# A nanobody against an archaeal Holliday junction resolvase

The target is the Holliday junction resolvase of a Nitrososphaerales archaeon.

Target sequence: MVCLGSAYVRGRSAEYWVKGLLEDQGYLVIRSAASHTPIDLLAAKDGVRLAVQVKVKSRFTKEEKSELMKWAKHFEAKPILATKNRGRWVLKEVV

Starting nanobody, numbered sequentially along the chain: DVQLQASGGGSVQAGGSLRLSCVASQNLSPVVEMGWYRQVPGSQRERVALILGEVKHYAGSVEGRFTISRDNAKNSIYLQMNNLKPEDSAVYYCRADFRGSYWGQGTQVTVSS

Computed backbone of the complex, before any changes:
């Protein structure tokens, strides 16, 4: 019971952490409240737009990739995957 | 409190190449955004290239000719500048963005016809 709340909070904590990392770089960041979209964070700075999906411990599926790229294209943003690799966050452009 | 040291400038003829280097005085996280800016006397500094993690962004005027890269082990970023043009002549500055902006001292690039 408590573990379900903890898992949900952990996923949201990762999104807030990545939001803070981008804000530290000077990006304005909006976090999506909807769980059914592929974009967890939408960030912008000086004409650069990032559509970010945050993944903690699950695989990034082909379906998720396709949806992120579709949404990023419509926002005219770079599709970005943020993953935690050996204790460090890594941001990659999805191609 | 981060100091950035830019180097690698010089004089080349149009069509030539240069490689700029910028080393940070401290170990910076791979997710700290770094980049190159340039300034011609009488103008504002303009963005040339940015790197955030593995994500790169270029000004339209240099895309396809310039490549930004990062070596985290050396706390460094680089700008490989190919097919240089006279309009690329400027003082080039490196910058790191982490709770504010940190600027290196400039390195002069001069491209002659």
């Amino acid at each position: 019971m408590v573990c379900l709340g903890s898992a949900y909070v952990r996923g949201r904590s990762a999104e807030y952490w990545v939001k803070g990392l981008l804000e530290d770089q000077g990006y304005l960041v909006i976090r999506s409240a909807a769980s059914h979209t592929p974009i967890d964070l939408l960030a912008a700075k000086d004409g650069v737009r990032l559509a970010v999906q945050v993944k903690v411990k699950s695989r990034f599926t082909k379906e998720e990739k396709s949806e992120l790229m579709k949404w990023a294209k419509h926002f005219e943003a770079k599709p970005i995957l943020a993953t935690k690799n050996r204790g460090r966050w890594v941001l990659k452009e999805v191609v | 409190d981060v100091q950035l040291q830019a180097s690698g400038g010089g004089s080349v003829q149009a069509g030539g190449s240069l490689r700029l280097s910028c080393v940070a005085s401290q170990n910076l996280s791979p997710v700290v955004e770094m980049g190159w800016y340039r300034q011609v006397p009488g103008s504002q500094r303009e963005r040339v290239a940015l790197i955030l993690g593995e994500v790169k962004h270029y000004a339209g005027s240099v895309e396809g000719r310039f490549t930004i890269s990062r070596d985290n082990a050396k706390n460094s970023i680089y700008l490989q500048m190919n097919n240089l043009k006279p309009e690329d002549s400027a003082v080039y500055y490196c910058r790191a963005d982490f709770r504010g902006s940190y600027w290196g001292q400039g390195t002069q690039v001069t491209v002659s016809s």

However plausible they look, all structures and binding effects here are computed, not measured.

## The CDR loops at the target's helix and strands

The first variant carries Arg99Phe in CDR3, and the modelled interaction is essentially unchanged. Phenylalanine loses the salt bridge to the target's Asp24 but keeps the packing and backbone hydrogen bond, so the charge seems dispensable. The starting design remains the reference.

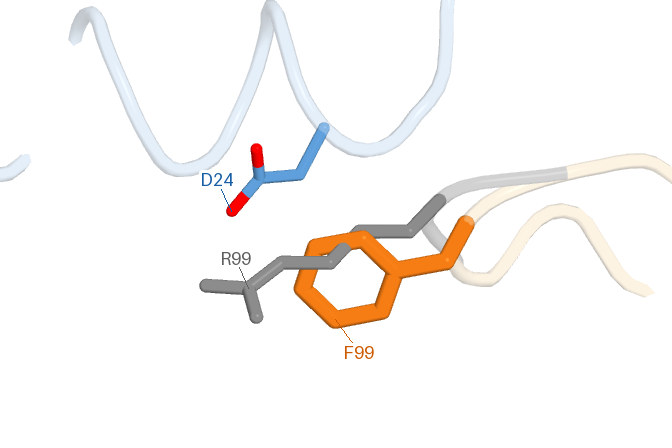
Arg99Phe beside Asp24, with the old side chain gray, the new one orange and target residues blue. Only one of the repeated predictions is pictured each time, with dashes for its possible hydrogen bonds; the text goes by what most predictions agree on, which may be fewer bonds.

Val55Ile with Arg99Gly gives a predicted loss. In the reference, Val55 in CDR2 rests against the target's Ile80, Leu91 and Lys92. Isoleucine might crowd that spot and glycine might loosen CDR3, but the variant has no reliable pose to show either.

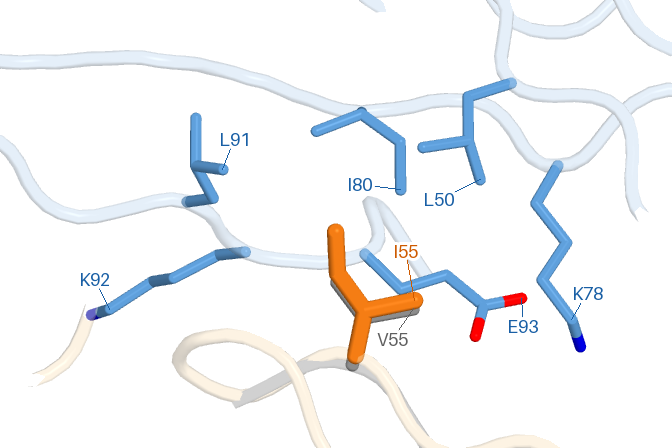
Val55Ile near target Ile80, Leu91 and Lys92.

The pair Glu33Met and Lys56Leu underperforms in silico, and its placement is uncertain. Glu33 in CDR1 hydrogen-bonds to the target's Tyr27 and pairs with Lys45, while Lys56 only grazes the target's Lys78. Losing the carboxylate is the likelier cause, though the edits are not separated.

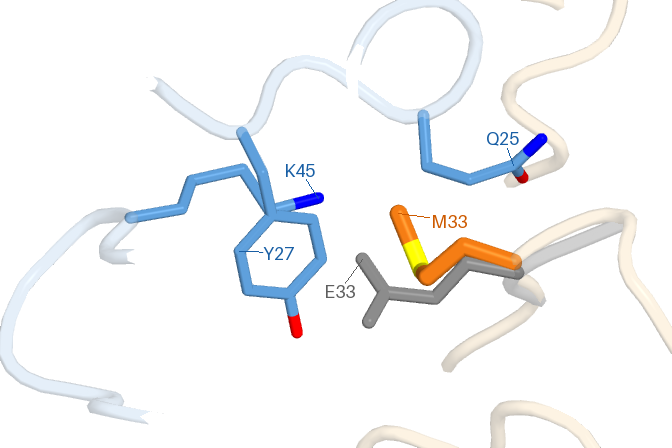
Glu33Met, overlaid on the earlier pose, with target Gln25, Tyr27 and Lys45.

With Val32Thr, His57Tyr and Arg99Glu, the modelled interaction gets weaker. Glutamate could repel the target's Asp24, and tyrosine may fit poorly where His57 meets the target's Val48 and Lys78. Without a dependable pose, no single edit can be blamed, and the reference stays.

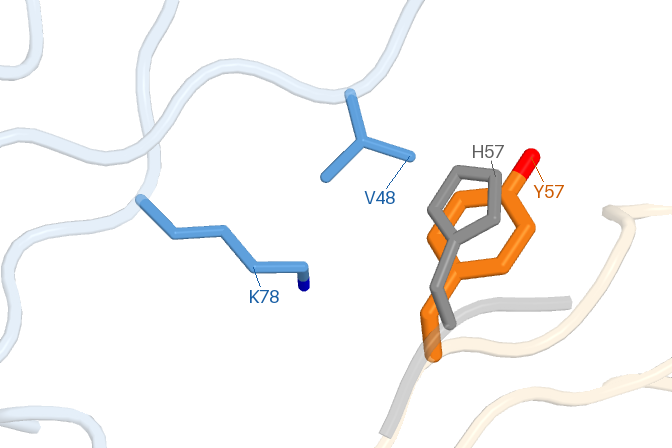
His57Tyr beside target Val48 and Lys78.

## Around the target's Gln25, Tyr27 and Val48

Asp97Phe in CDR3 brings a predicted gain and becomes the reference. The ring still packs against the target's Gln25, but the salt bridge to Lys45 goes, as do Arg99's packing and backbone bond with Asp24. These changes do not explain the gain.

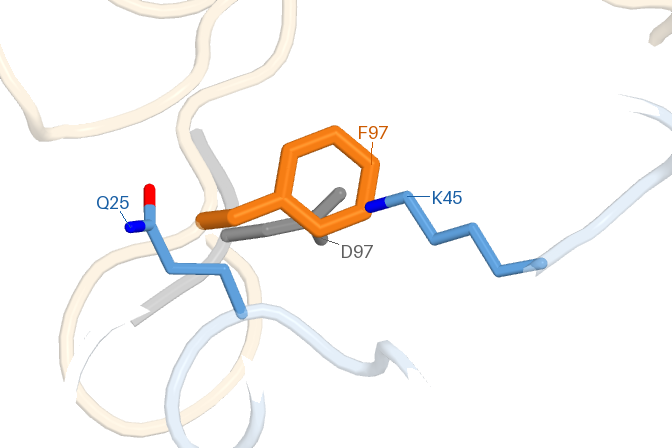
Asp97Phe with target Gln25 and Lys45.

Val32Gln in CDR1 underperforms in silico and is dropped. Both side chains merely brush the target's Gln25, so the cause may lie in the loop's own shape.

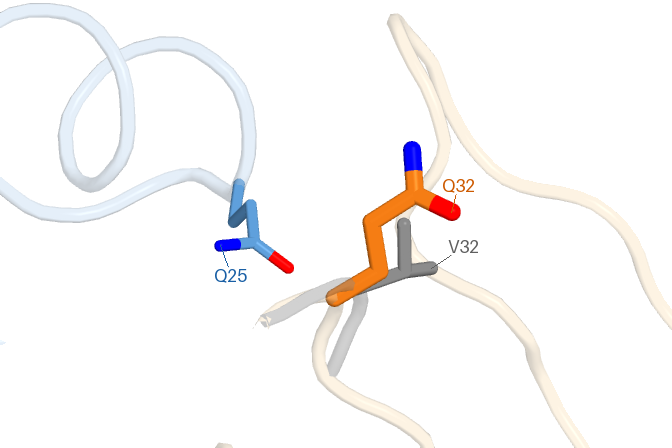
Val32Gln near target Gln25.

Leu52Arg in CDR2 causes a large predicted loss, leaving no trustworthy pose. Leucine lies against the target's Tyr27 and Leu91. A long, charged side chain probably cannot shed its water to occupy this greasy patch.

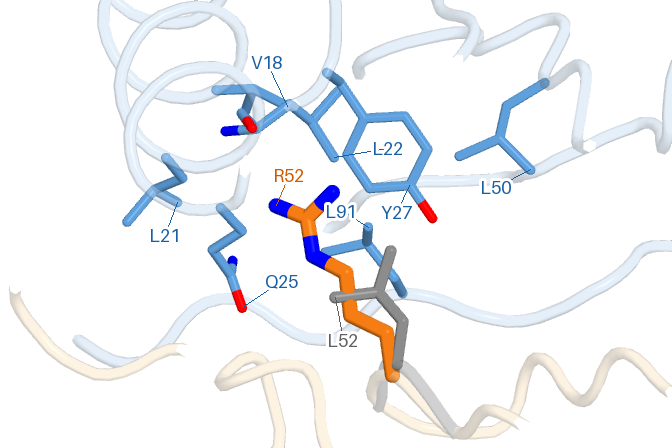
Leu52Arg, overlaid on the earlier pose, among target Leu21, Tyr27 and Leu91.

His57Ile in CDR2 strengthens the modelled interaction and is carried forward. Isoleucine touches the same target residues, Val48 and Lys78, and may suit valine and lysine's hydrocarbon stem better than a polar ring does. The gain comes despite the loss of Leu52's contact with Tyr27 and Lys56's backbone bond to Lys78.

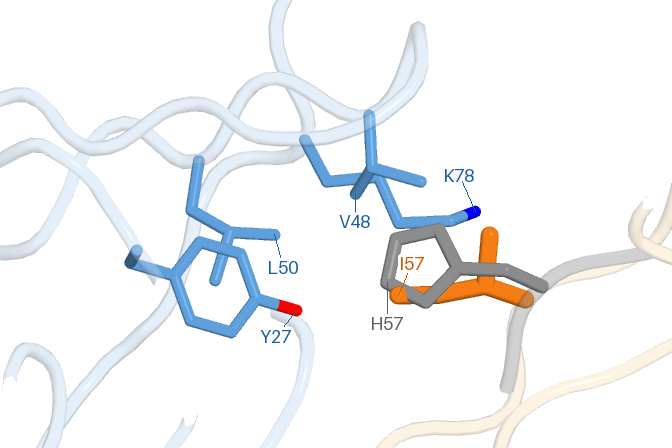
His57Ile beside target Val48 and Lys78.

The reversion Phe97Asp makes no clear predicted difference, so Phe97 stays. The salt bridge to the target's Lys45 returns, but the binder's Arg95 now sits near that like charge and Ile57 leaves Val48. Phenylalanine's earlier advantage therefore appears to depend on its surroundings.

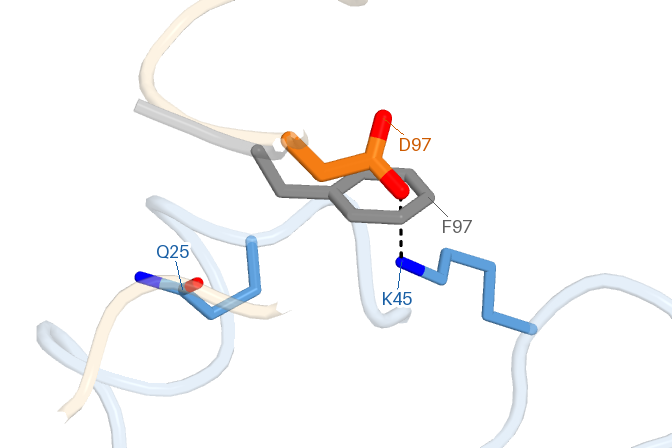
Phe97Asp with target Gln25 and Lys45.

## CDR1 and CDR2 along the target's Trp89 strand

Ser29Gln in CDR1 performs about like the reference in silico and is not kept. Neither residue makes a lasting contact with the target, which fits the neutral result.

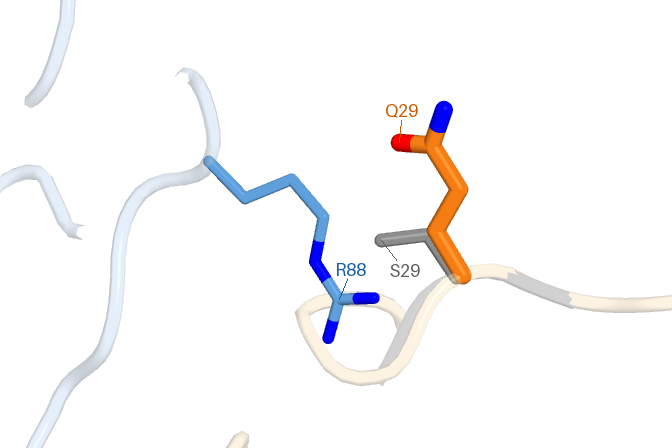
Ser29Gln with target Arg88.

Val31Tyr and Gly53Ser together produce a large predicted gain, making a new reference. Tyr31 retains valine's contacts with the target's Leu21, Gln25 and Trp89, reaches Trp17, and adds a hydrogen bond to the Trp89 backbone. Where glycine hardly met the target's Leu91, Ser53 packs against it and bonds to its backbone, while Leu52 trades Leu91 for Leu21. Both edits plausibly satisfy exposed backbone groups on this strand, though their shares are unknown.

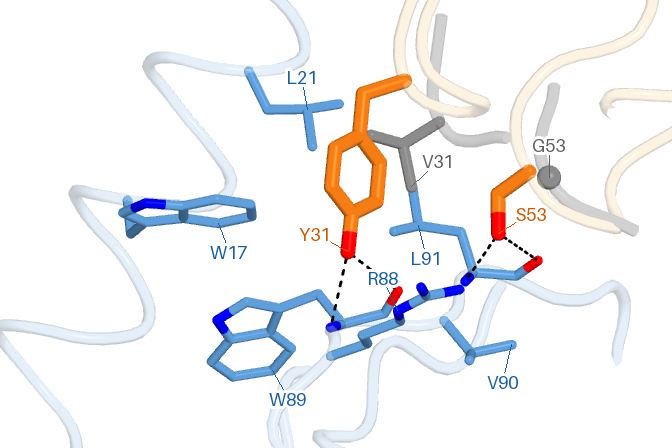
Val31Tyr and Gly53Ser with target Trp17, Leu21, Trp89 and Leu91.

The modelled interaction gets much weaker with Glu33Val, Leu50Met and Glu54Trp, and no clear pose emerges. Valine cannot reproduce Glu33's bonds to the target's Tyr27 and Lys45. Tryptophan might also disturb the backbone pairing between Glu54 and the target's Leu91, whereas Leu50 has little contact to lose. The causes remain entangled.

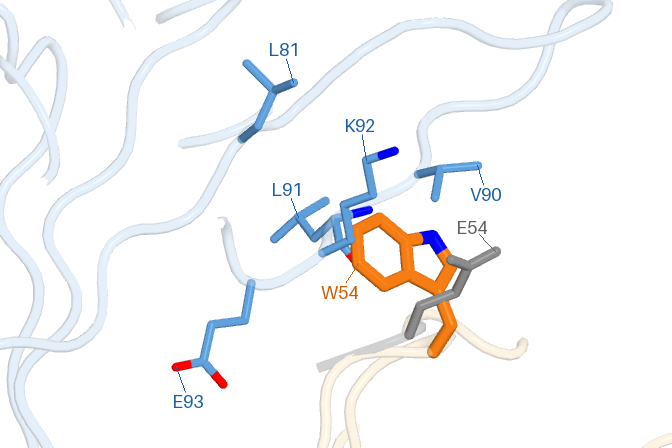
Glu54Trp, overlaid on the earlier pose, near target Val90, Leu91 and Lys92.

A variant combining Tyr31Asn, Val32Asn and Phe97Gln outperforms in silico and becomes the reference. Asn31 gives up packing on the target's Trp17 and Trp89 yet keeps the Leu21 contact and the hydrogen bonds to Gln25 and the Trp89 backbone, suggesting that an aromatic ring is unnecessary. Asn32 still only skims Gln25, and Gln97 packs on Gln25 without touching Lys45. The contacts offer no clear source for the gain.

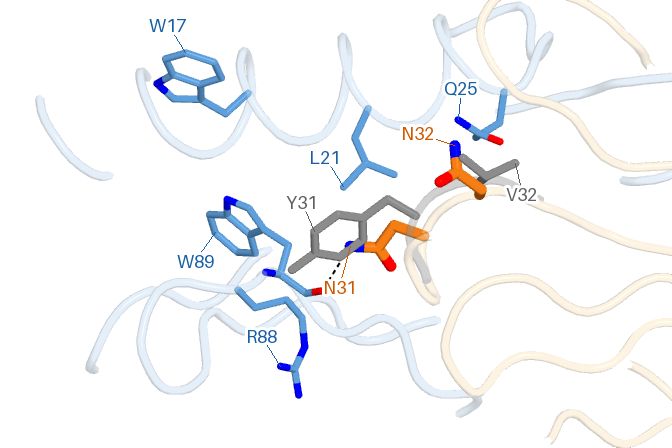
Tyr31Asn and Val32Asn with target Leu21, Gln25 and Trp89.

Val55Ser leads to a large predicted loss. Valine's packing against the target's Ile80, Leu91 and Lys92 disappears, and the nanobody is modelled elsewhere, with serine bonding to the target's Ser13. This suggests that a nonpolar side chain here anchors the pose.

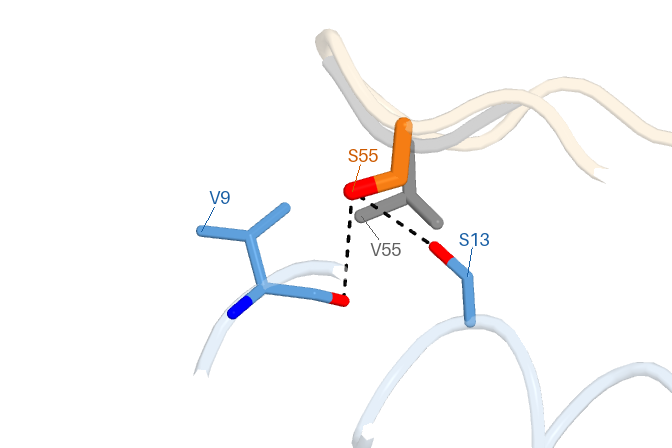
Val55Ser, with the old binder overlaid on the new pose, near target Val9 and Ser13.

Ser53Pro sharply weakens the modelled interaction, and the pose becomes uncertain. Proline has neither a hydroxyl nor a backbone NH to donate to the target's Leu91. Its rigid ring may also distort the neighbouring Glu54 backbone pairing.

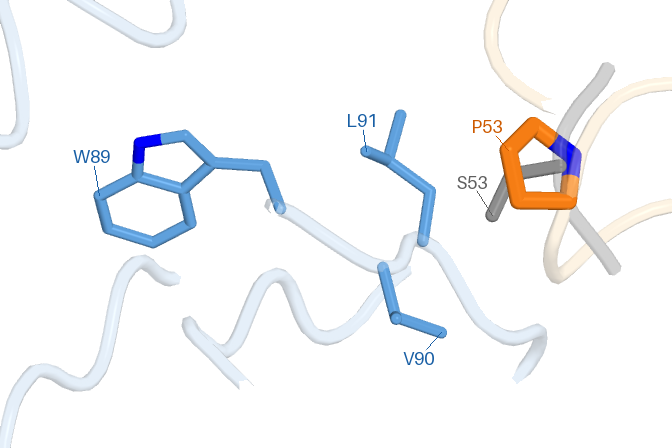
Ser53Pro, overlaid on the earlier pose, beside target Trp89, Val90 and Leu91.

## Where CDR1 and CDR2 meet the target's Lys45 and Leu91

Glu33Tyr underperforms by a wide margin in silico, with no convincing placement. Tyrosine is bulkier and cannot form the salt bridge to the target's Lys45. This lone edit supports the inference that the methionine and valine variants also suffer from losing the carboxylate.

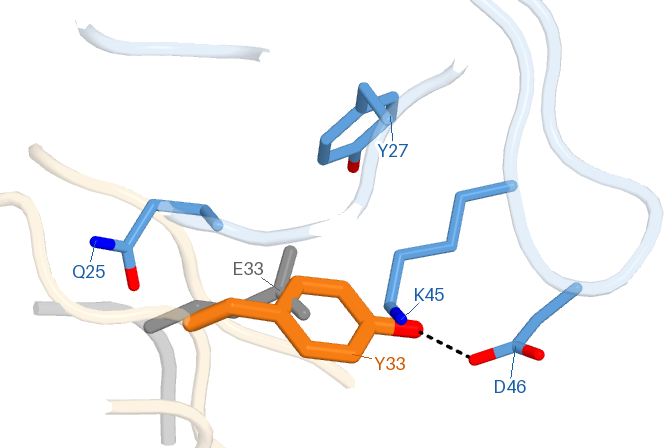
Glu33Tyr with target Gln25, Tyr27 and Lys45.

Combining Asn31Tyr, Ser53Pro and Ile57Leu gives a large predicted loss and no settled pose, so the reference stands. Tyr31 is accommodated in an earlier reference, and Leu57 keeps a nonpolar group for the target's Val48. Proline, already costly alone, could account for the result.

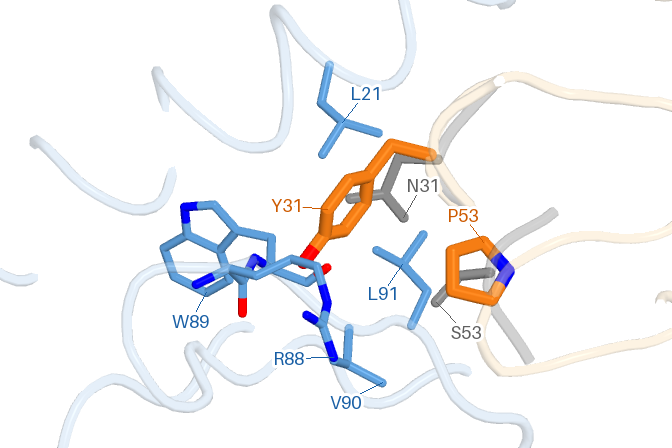
Asn31Tyr and Ser53Pro, overlaid on the earlier pose, with target Leu21, Trp89 and Leu91.

## The interface as a whole

The best design differs from the start by Val31Asn, Val32Asn, Gly53Ser, His57Ile and Asp97Gln. It far outperforms the start in silico, and its interface is predicted with confidence.

Final sequence: DVQLQASGGGSVQAGGSLRLSCVASQNLSPNNEMGWYRQVPGSQRERVALILSEVKIYAGSVEGRFTISRDNAKNSIYLQMNNLKPEDSAVYYCRAQFRGSYWGQGTQVTVSS

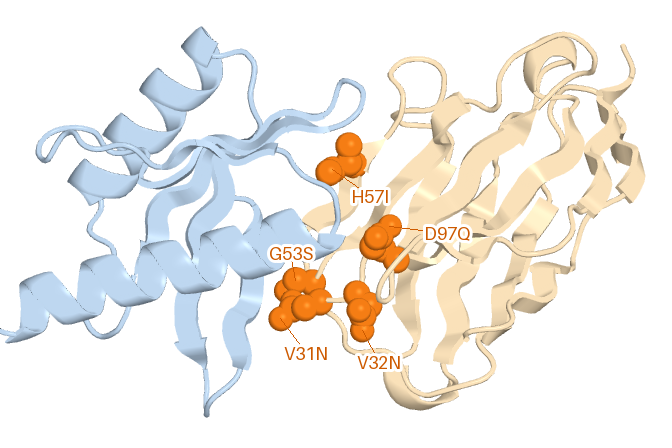
The final complex, with the target pale blue, the binder pale orange and side chains that differ from the start as orange spheres.

The predictions favor a binder that hydrogen-bonds to the backbone of the target's Trp89–Leu91 strand. Asparagine or tyrosine at binder position 31, a small serine at 53 and the backbone of Glu54 provide those bonds. Beside them, the models favor nonpolar side chains: leucine at 52, valine at 55 against the target's Ile80, Leu91 and Lys92, and isoleucine at 57 against Val48 and Lys78.

The clearest polar requirement is glutamate at 33, facing the target's Tyr27 and Lys45. Framework Arg47 also bonds to the target's Asp46 backbone, though it is never varied. Positions 29, 97 and 99 look more tolerant, and salt bridges from the latter two appear optional. The predictions argue against replacing Glu33, and against arginine at 52, proline at 53, serine at 55 and, less strongly, glutamine at 32.